The starting design was an 82-residue helical minibinder, modelled against a PD(D/E)XK endonuclease domain-containing protein from the FCB group of bacteria.

Target sequence: MGNNNKQLGRVGELMVCFELEKLGYNTSLVDAEGYDIVVNVLNKPLRLQVKSSSTTDKKSAKGGKPRYNFSTSVGRVKRKLTKEDTDIVALASIRQQRILFKNVSEITGPTTKISEAHFYEPNITKDSFERCLSCLD

Starting binder: DRKEIADILFDVFIEYLEFKAEKNKDISKKTIKKLKSMAEKILKNPDKINEKEVKKLKKALRDIGLKALAELFQIVINQLKQ

Structure prediction before any mutation:
């Protein structure tokens, strides 16, 4: 029962590896503290932390749009992710089978809410990853 | 809800299986069709999952180097069980 969240987290990790492999990148699943995946881009190893979600928030009575809640935190105290933890955070929608990649510097809190509408963009996975790469030093 | 998630994950499983088959020429198209057929047969009766067939499919996937797909398929099965 508590195992289901771990399994859905694993699915997100596999999806990220799969999608990056389709884009031509080599990835490795790792069992490291603070990140899940290493992707090599032009001989530079980048650390990725995957956060998965399969459900959205309940719609408000005033017609607010559904949002995913991603736990962009680490550890038992759930502090927000920083550059010490990872380079990139992958926000994976299991339901929509798409990933929004963000540089960790864009993470402002231990929870990140993303509108469901973002995951209807057909190229979000490729475009957001390429945007993260373009912002590297 | 879990059944919808299982359907989504199975779609991912099939897509990834087909992608790996295209990338790895050592895996015949006949083998891939057989693996897909095995997976589909198992899921025809989601209320009565044949665990022996699940083990058989997972072993077949691992034997050709597709361990991640065997793991993904097990997660699909787990979503269907209560």
């Amino acid at each position: 029962m508590g195992n289901n969240n771990k399994q859905l987290g694993r699915v997100g990790e596999l999806m990220v590896c799969f999608e990056l492999e389709k884009l031509g990148y080599n990835t490795s699943l790792v069992d490291a503290e603070g990140y899940d995946i290493v992707v090599n881009v032009l001989n530079k190893p980048l650390r990725l932390q995957v956060k998965s979600s399969s459900t959205t928030d309940k719609k408000s009575a005033k017609g607010g749009k559904p949002r995913y809640n991603f736990s962009t935190s680490v550890g038992r105290v759930k502090r927000k992710l920083t550059k010490e933890d990872t380079d990139i955070v992958a926000l994976a929608s299991i339901r929509q089978q798409r990933i929004l990649f963000k540089n960790v510097s864009e993470i402002t809190g231990p929870t990140t809410k993303i509108s469901e509408a973002h995951f209807y963009e057909p190229n979000i996975t490729k475009d957001s990853f390429e945007r993260c790469l373009s912002c590297l030093d | 809800d879990r059944k919808e998630i299982a359907d989504i994950l199975f779609d991912v499983f099939i897509e990834y299986l087909e992608f790996k088959a295209e990338k790895n020429k050592d895996i015949s198209k006949k083998t891939i069709k057989k693996l897909k057929s095995m997976a589909e047969k198992i899921l025809k009766n989601p209320d009565k999952i044949n665990e022996k067939e699940v083990k058989k499919l997972k072993k077949a996937l691992r034997d050709i180097g597709l361990k991640a797909l065997a793991e993904l398929f097990q997660i699909v099965i787990n979503q269907l069980k209560q």

The binder sat on the target through its first and fourth helices. On helix 1, I8, L9, V12, Y16 and F19 supplied packing, while E15 and K20 formed salt bridges with the target's K22 and E21. Helix 4 lay against the target's helical stretch from N4 to V11, with L72 and I75 packing between the polar contacts of E71, N78 and Q79.

All structures and changes in binding described here came from computation, not measurement. Every swap was made in the binder, and each mutant was compared with the parent sequence, the best design up to that point.

## Mutant 1: F19I

F19, on helix 1, packed against the target's E21 and K22. Swapping it for isoleucine was predicted to destabilize the complex. I19 kept K22 but lost E21, probably because a short, branched side chain could not span both residues as the flat ring had.

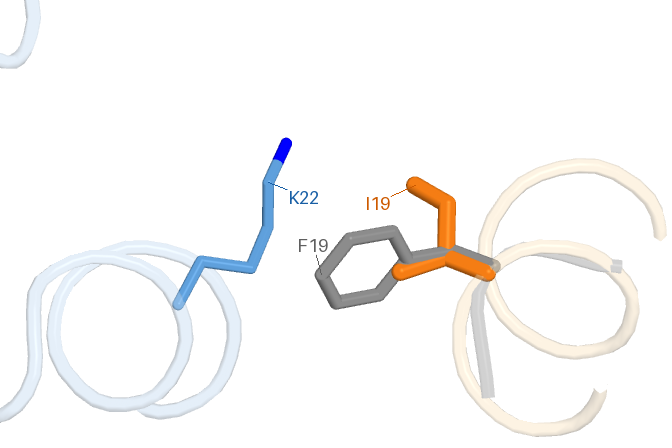
F19I near target K22, with the old binder laid onto the new pose; close-ups show old side chains in gray, new ones in orange and target residues in blue. Here and below, any dashes link polar atoms that lie close in one sampled model; the text goes by what most predictions agree on, which may be fewer bonds.

## Mutant 2: D11G

D11, also on helix 1, only grazed the target's Q97. Replacing it with glycine left predicted stability about the same. G11 had no lasting contact with the target, which suggested that the aspartate had contributed little. The swap was not kept.

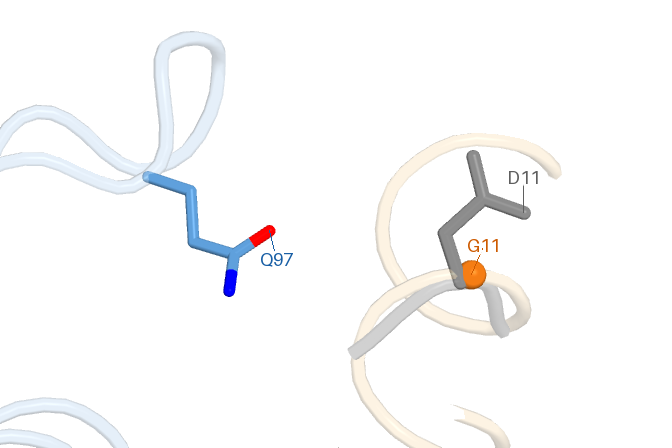
D11G beside the target's Q97.

## Mutant 3: A68G and I75M

Two helix 4 residues changed together: A68, which brushed the target's L14, and I75, which packed on its Q7, R10 and V11. The pair was predicted to destabilize the complex severely.

G68 still brushed L14, M75 lost Q7, and binder Y16 gained packing on target E19. Glycine tends to weaken helices, and flexible methionine may have fitted less snugly than isoleucine, but the two effects could not be separated.

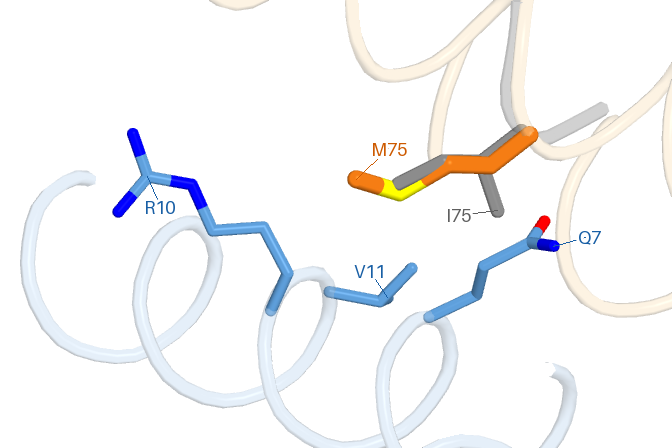
I75M with target residues Q7, R10 and V11.

## Mutant 4: E15R

E15 formed a salt bridge with the target's K22 while lying close to the like-charged E19. Reversing its charge made no appreciable difference to predicted stability, and the parent sequence stayed.

R15 bridged to E19 but now faced K22's positive charge. It also packed on and hydrogen-bonded to target Q97, which gained a bond from binder D11 too. With opposite charges side by side on the target, the swap apparently traded one mix of attraction and repulsion for another.

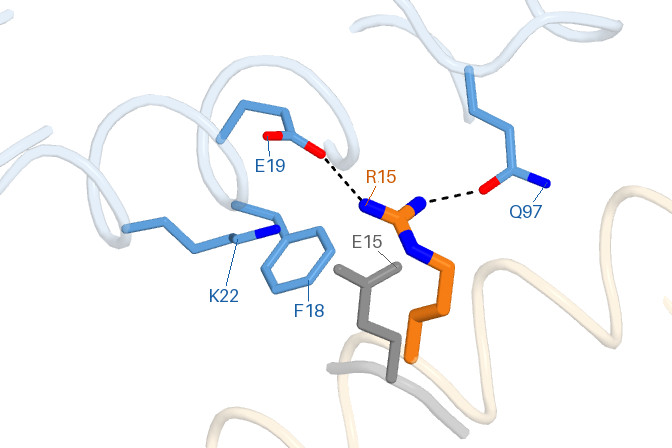
E15R among target residues F18, E19, K22 and Q97.

## Mutant 5: Q79Y

Near the end of helix 4, Q79 hydrogen-bonded to the target's N4. Tyrosine here was predicted to be roughly neutral and was not adopted. Y79 lost the bond and lightly touched target N4, Q7 and L8, perhaps just enough to compensate.

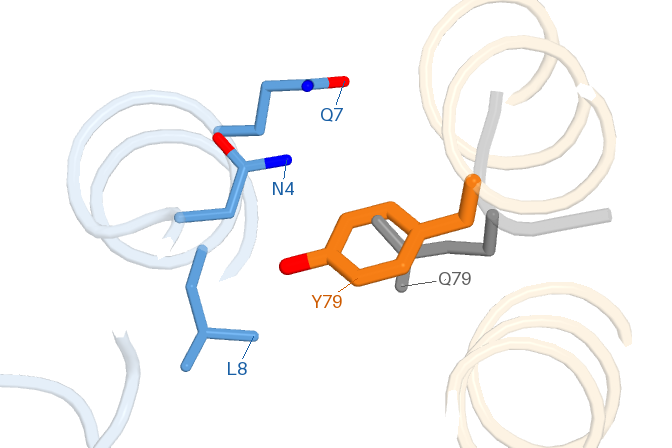
Q79Y with the target's N4, Q7 and L8.

## Mutant 6: E71K

E71, on helix 4, packed against the target's R10 and formed a salt bridge with it. The lysine mutant was predicted to destabilize the complex. K71 lost both interactions and placed a positive charge near the arginine. Unlike position 15, this one found no acidic partner after reversal, which probably explained the cost.

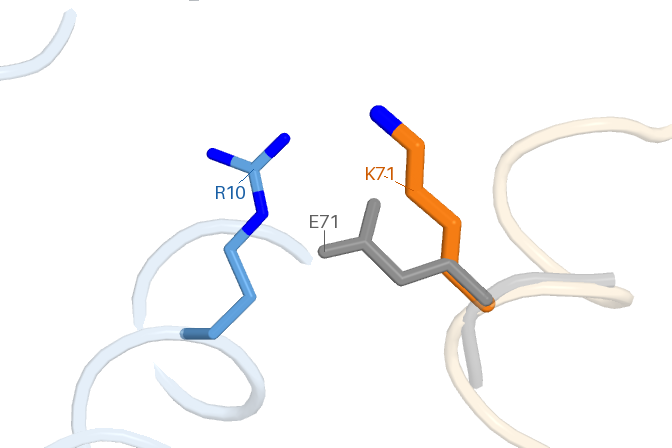
E71K next to the target's R10.

## Mutant 7: E15I and Y16V

This mutant replaced E15, which sat between the target's E19 and K22, and Y16, which packed on the target's F18. Together the swaps were predicted to destabilize the complex greatly.

No reliable pose emerged, so new contacts could not be assigned. Losing an aromatic contact may have mattered, as may placing two beta-branched residues, which helices accommodate poorly, side by side.

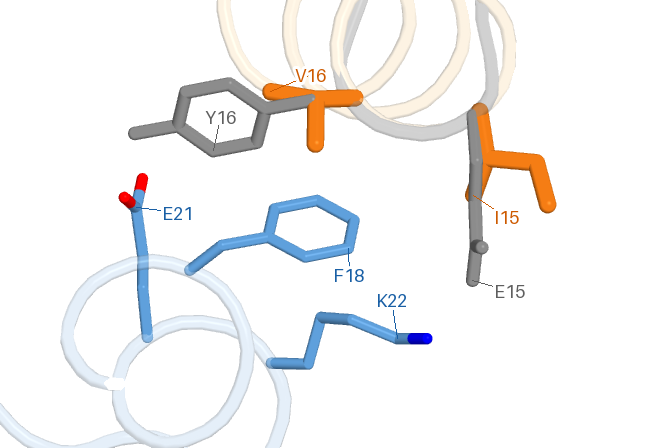
E15I and Y16V near target F18, E21 and K22, with the mutant laid onto the earlier design's pose.

## Mutant 8: A68Y and Q79F

Aromatic residues replaced A68, which scarcely reached the target's L14, and Q79, the hydrogen-bond partner of target N4. The combination was predicted to stabilize the complex, and it became the parent sequence.

Y68 packed on target L14 and L29, while F79 packed on N4 and L8. Both rings reached leucines that their predecessors had not packed against, so burial of more nonpolar surface was the likely benefit. Neither swap was tested alone.

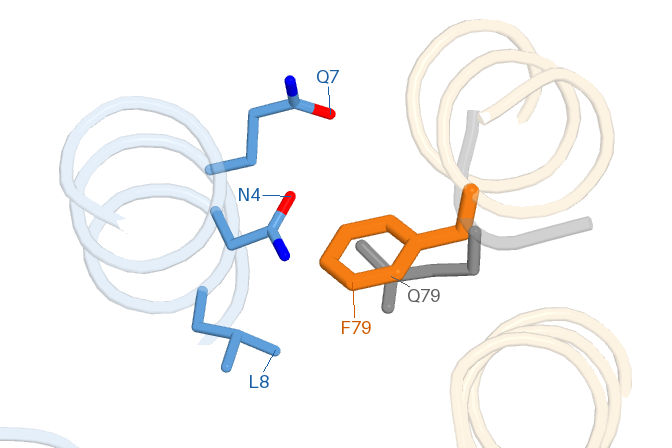
Q79F with target residues N4, Q7 and L8.

## Mutant 9: E15I and F79Y

In the new parent, E15 lay by the target's E19, bridged to K22 and hydrogen-bonded to Q97, while F79 packed on target N4 and L8. Swapping both was predicted to destabilize the complex.

I15 retained only a faint contact with Q97. Y79 packed on N4 and hydrogen-bonded to its backbone, but lost L8. The added hydroxyl may have drawn the ring away from the leucine, although isoleucine at 15 could equally have caused the decline.

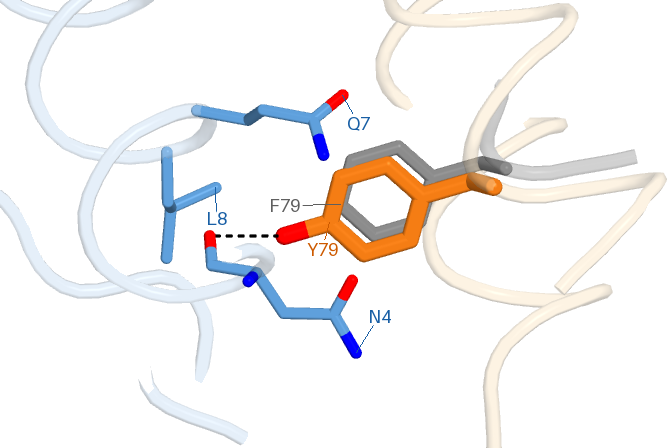
F79Y beside the target's N4, Q7 and L8.

## Mutant 10: L9I and K20R

On helix 1, L9 packed on the target's V11, and K20 packed on its F18 and bridged to E21. These conservative swaps left predicted stability essentially unchanged and were set aside.

I9 kept V11, and R20 kept the salt bridge without the F18 contact. Elsewhere, binder L72 gained target L14 and binder Y16 lost target M15. Preserving the main chemistry at each position seemed sufficient.

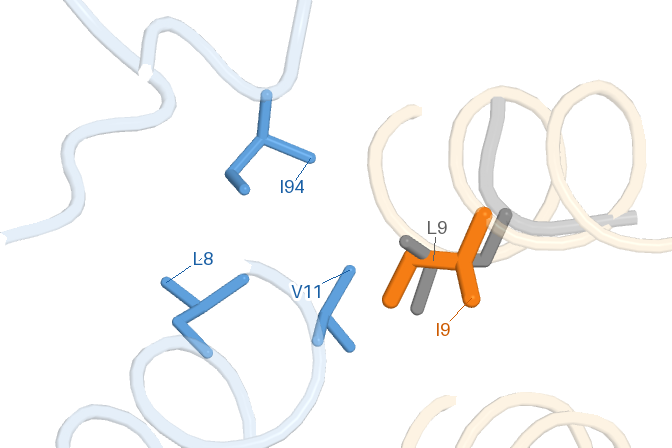
L9I among target residues L8, V11 and I94.

## Mutant 11: F19L and E71R

F19 spanned the target's E21 and K22, and E71 paired with its R10. Introducing leucine and arginine was predicted to destabilize the complex sharply.

L19 held only K22. R71 packed on target R10 and L14 but set like charges together, and binder E15 lost its bridge to K22. Binder Y68, I75 and Q82 gained contacts with target F18, Q7 and N4, respectively, yet these did not compensate. The result echoed mutants 1 and 6, suggesting that both swaps contributed.

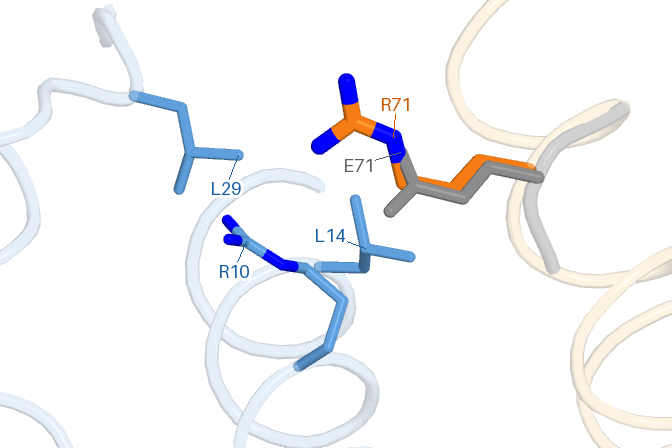
E71R with the target's R10, L14 and L29.

## Mutant 12: F79N and Q82N

Asparagine replaced both F79, which packed on the target's N4 and L8, and the terminal Q82, which grazed N4. A large destabilization of the complex was predicted.

N79 only skimmed target Q7, and N82 made no stable contact. Binder I8 gained target Q97, but Y16 lost its contacts with target M15 and E19, and L72 lost target V11. Removing the ring was the likelier cause, since Q82 had touched so little, and the distant losses hinted at a shifted pose.

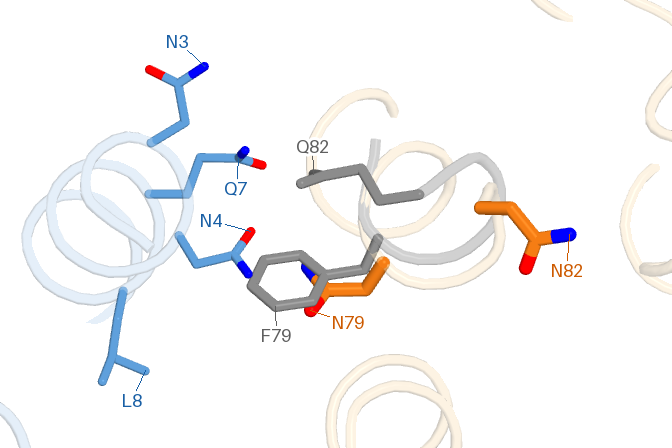
F79N and Q82N near target residues N3, N4, Q7 and L8.

## Mutant 13: F19Y and N78D

F19 rested on the target's E21 and K22, while N78, on helix 4, packed on and hydrogen-bonded to its Q7. Though both swaps were modest in shape, the mutant was predicted to destabilize the complex.

Y19 retained both contacts, and D78 kept the hydrogen bond but lost the packing. Partly burying a new charge or hydroxyl may have been costly, but the contacts did not settle which swap was responsible.

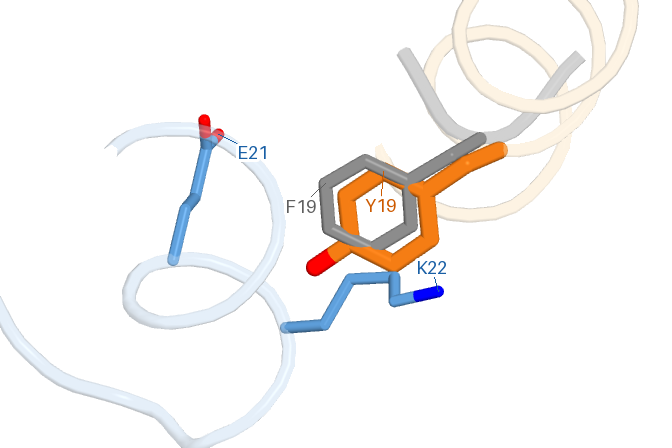
F19Y against the target's E21 and K22.

## Mutant 14: V12L

V12, in the middle of helix 1, packed on the target's Q97. Leucine here was predicted to stabilize the complex and was carried into the parent sequence.

L12 kept Q97 and also reached target M15. Binder I8 gained packing on Q97 and a backbone hydrogen bond to it. The longer side chain probably filled space that valine had left open, and leucine's greater preference for helices may have helped.

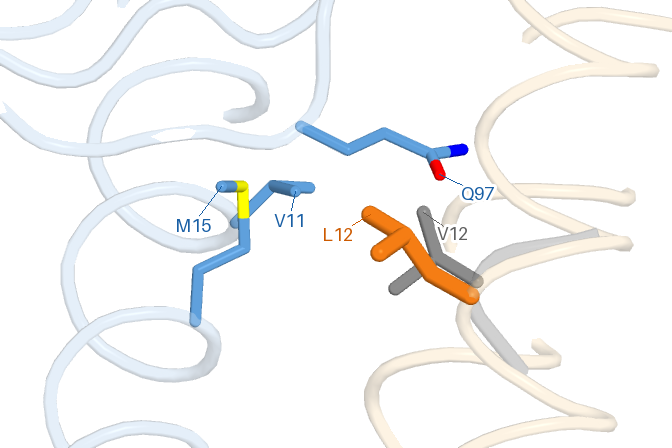
V12L among target residues V11, M15 and Q97.

## Mutant 15: E15A and K23R

E15 still lay between the target's E19 and K22, and K23 packed on and bridged to target E21. With both swapped, predicted stability hardly moved, so the parent sequence was retained.

A15 made no persistent contact. R23 preserved the lysine's interactions and added a hydrogen bond to the E21 backbone. Alanine removed a repulsion along with an attraction, which may have balanced out, though R23 could have masked a loss.

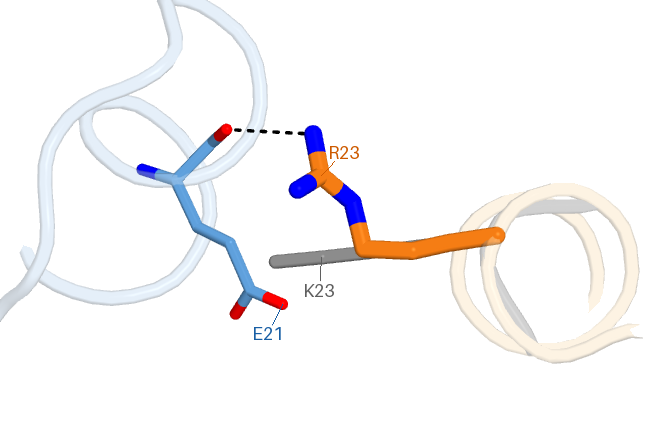
K23R beside the target's E21.

## Mutant 16: I5M and L43V

I5, early in helix 1, lightly touched the target's L8 and S54, whereas L43, on helix 2, had no regular target contact. The pair was predicted neither to stabilize nor to destabilize the complex appreciably and was dropped.

M5 packed on target L8 and I94, while V43 remained off the interface. Binder Q82 gained a hydrogen bond to target N4, but binder I8 lost I94, so the packing may simply have been redistributed.

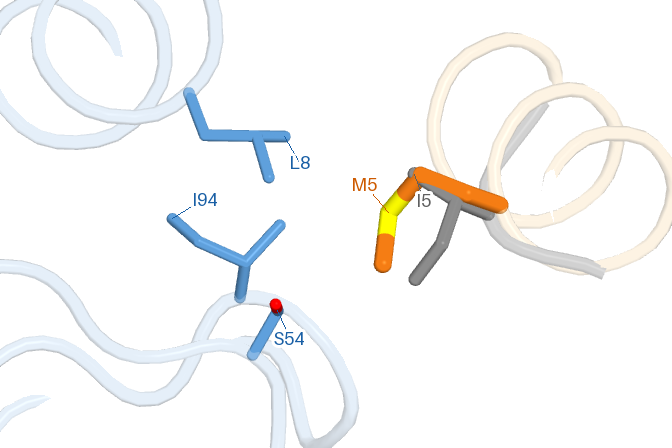
I5M with target residues L8, S54 and I94.

## Mutant 17: E4S and Y68F

E4, on helix 1, grazed the target's R95, and Y68 packed on its L14 and L29. Serine and phenylalanine gave about the same predicted stability, and neither was kept.

S4 lost the faint contact. F68 held both leucines and added target F18, while binder I5 and Q82 picked up target L8 and N4. The ring at 68 thus seemed to matter more than its hydroxyl.

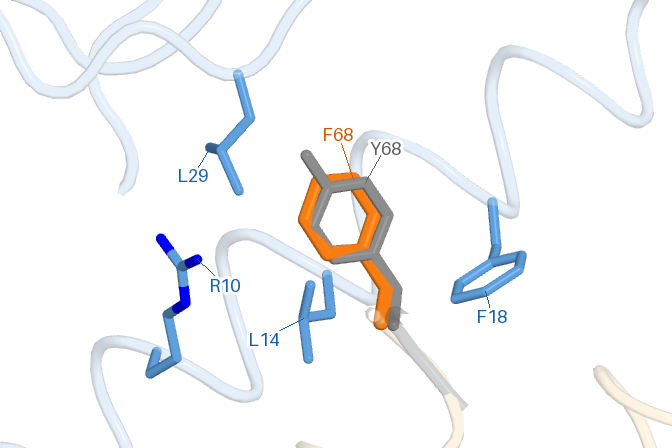
Y68F among the target's R10, L14, F18 and L29.

## What the predictions favored

The best design was mutant 14, carrying V12L, A68Y and Q79F. Its interface was modelled with confidence, and it was predicted to form a far more stable complex than the starting design.

Final binder: DRKEIADILFDLFIEYLEFKAEKNKDISKKTIKKLKSMAEKILKNPDKINEKEVKKLKKALRDIGLKYLAELFQIVINFLKQ

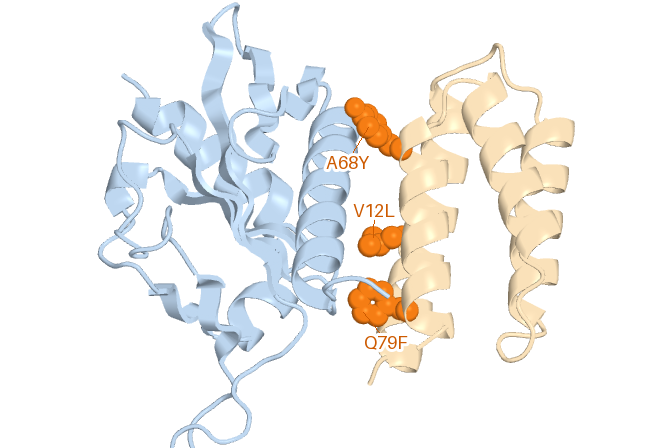
The final complex, with the target in pale blue, the binder in pale orange and side chains that differ from the start as orange spheres.

The predictions favored extending nonpolar packing along both contact helices. Leucine at binder position 12, reaching target M15, was the one gain isolated by a single swap. Aromatic rings at 68 and 79 helped as a pair: tyrosine or phenylalanine against target L14 and L29, and phenylalanine against target N4 and L8.

They also favored keeping binder F19 across target E21 and K22, an acidic residue at 71 facing R10, and lysine or arginine at 20 and 23 near E21. Binder Y16, I75 and N78 appeared worth preserving, although each was changed only alongside another residue. Positions 4, 5, 11 and 15 were more forgiving, though both mutants containing I15 fared worse.

The changes to avoid, by these predictions, were a positive charge facing target R10, an aliphatic replacement for the ring at binder position 19 and, less certainly, a small polar residue at 79 or glycine at 68.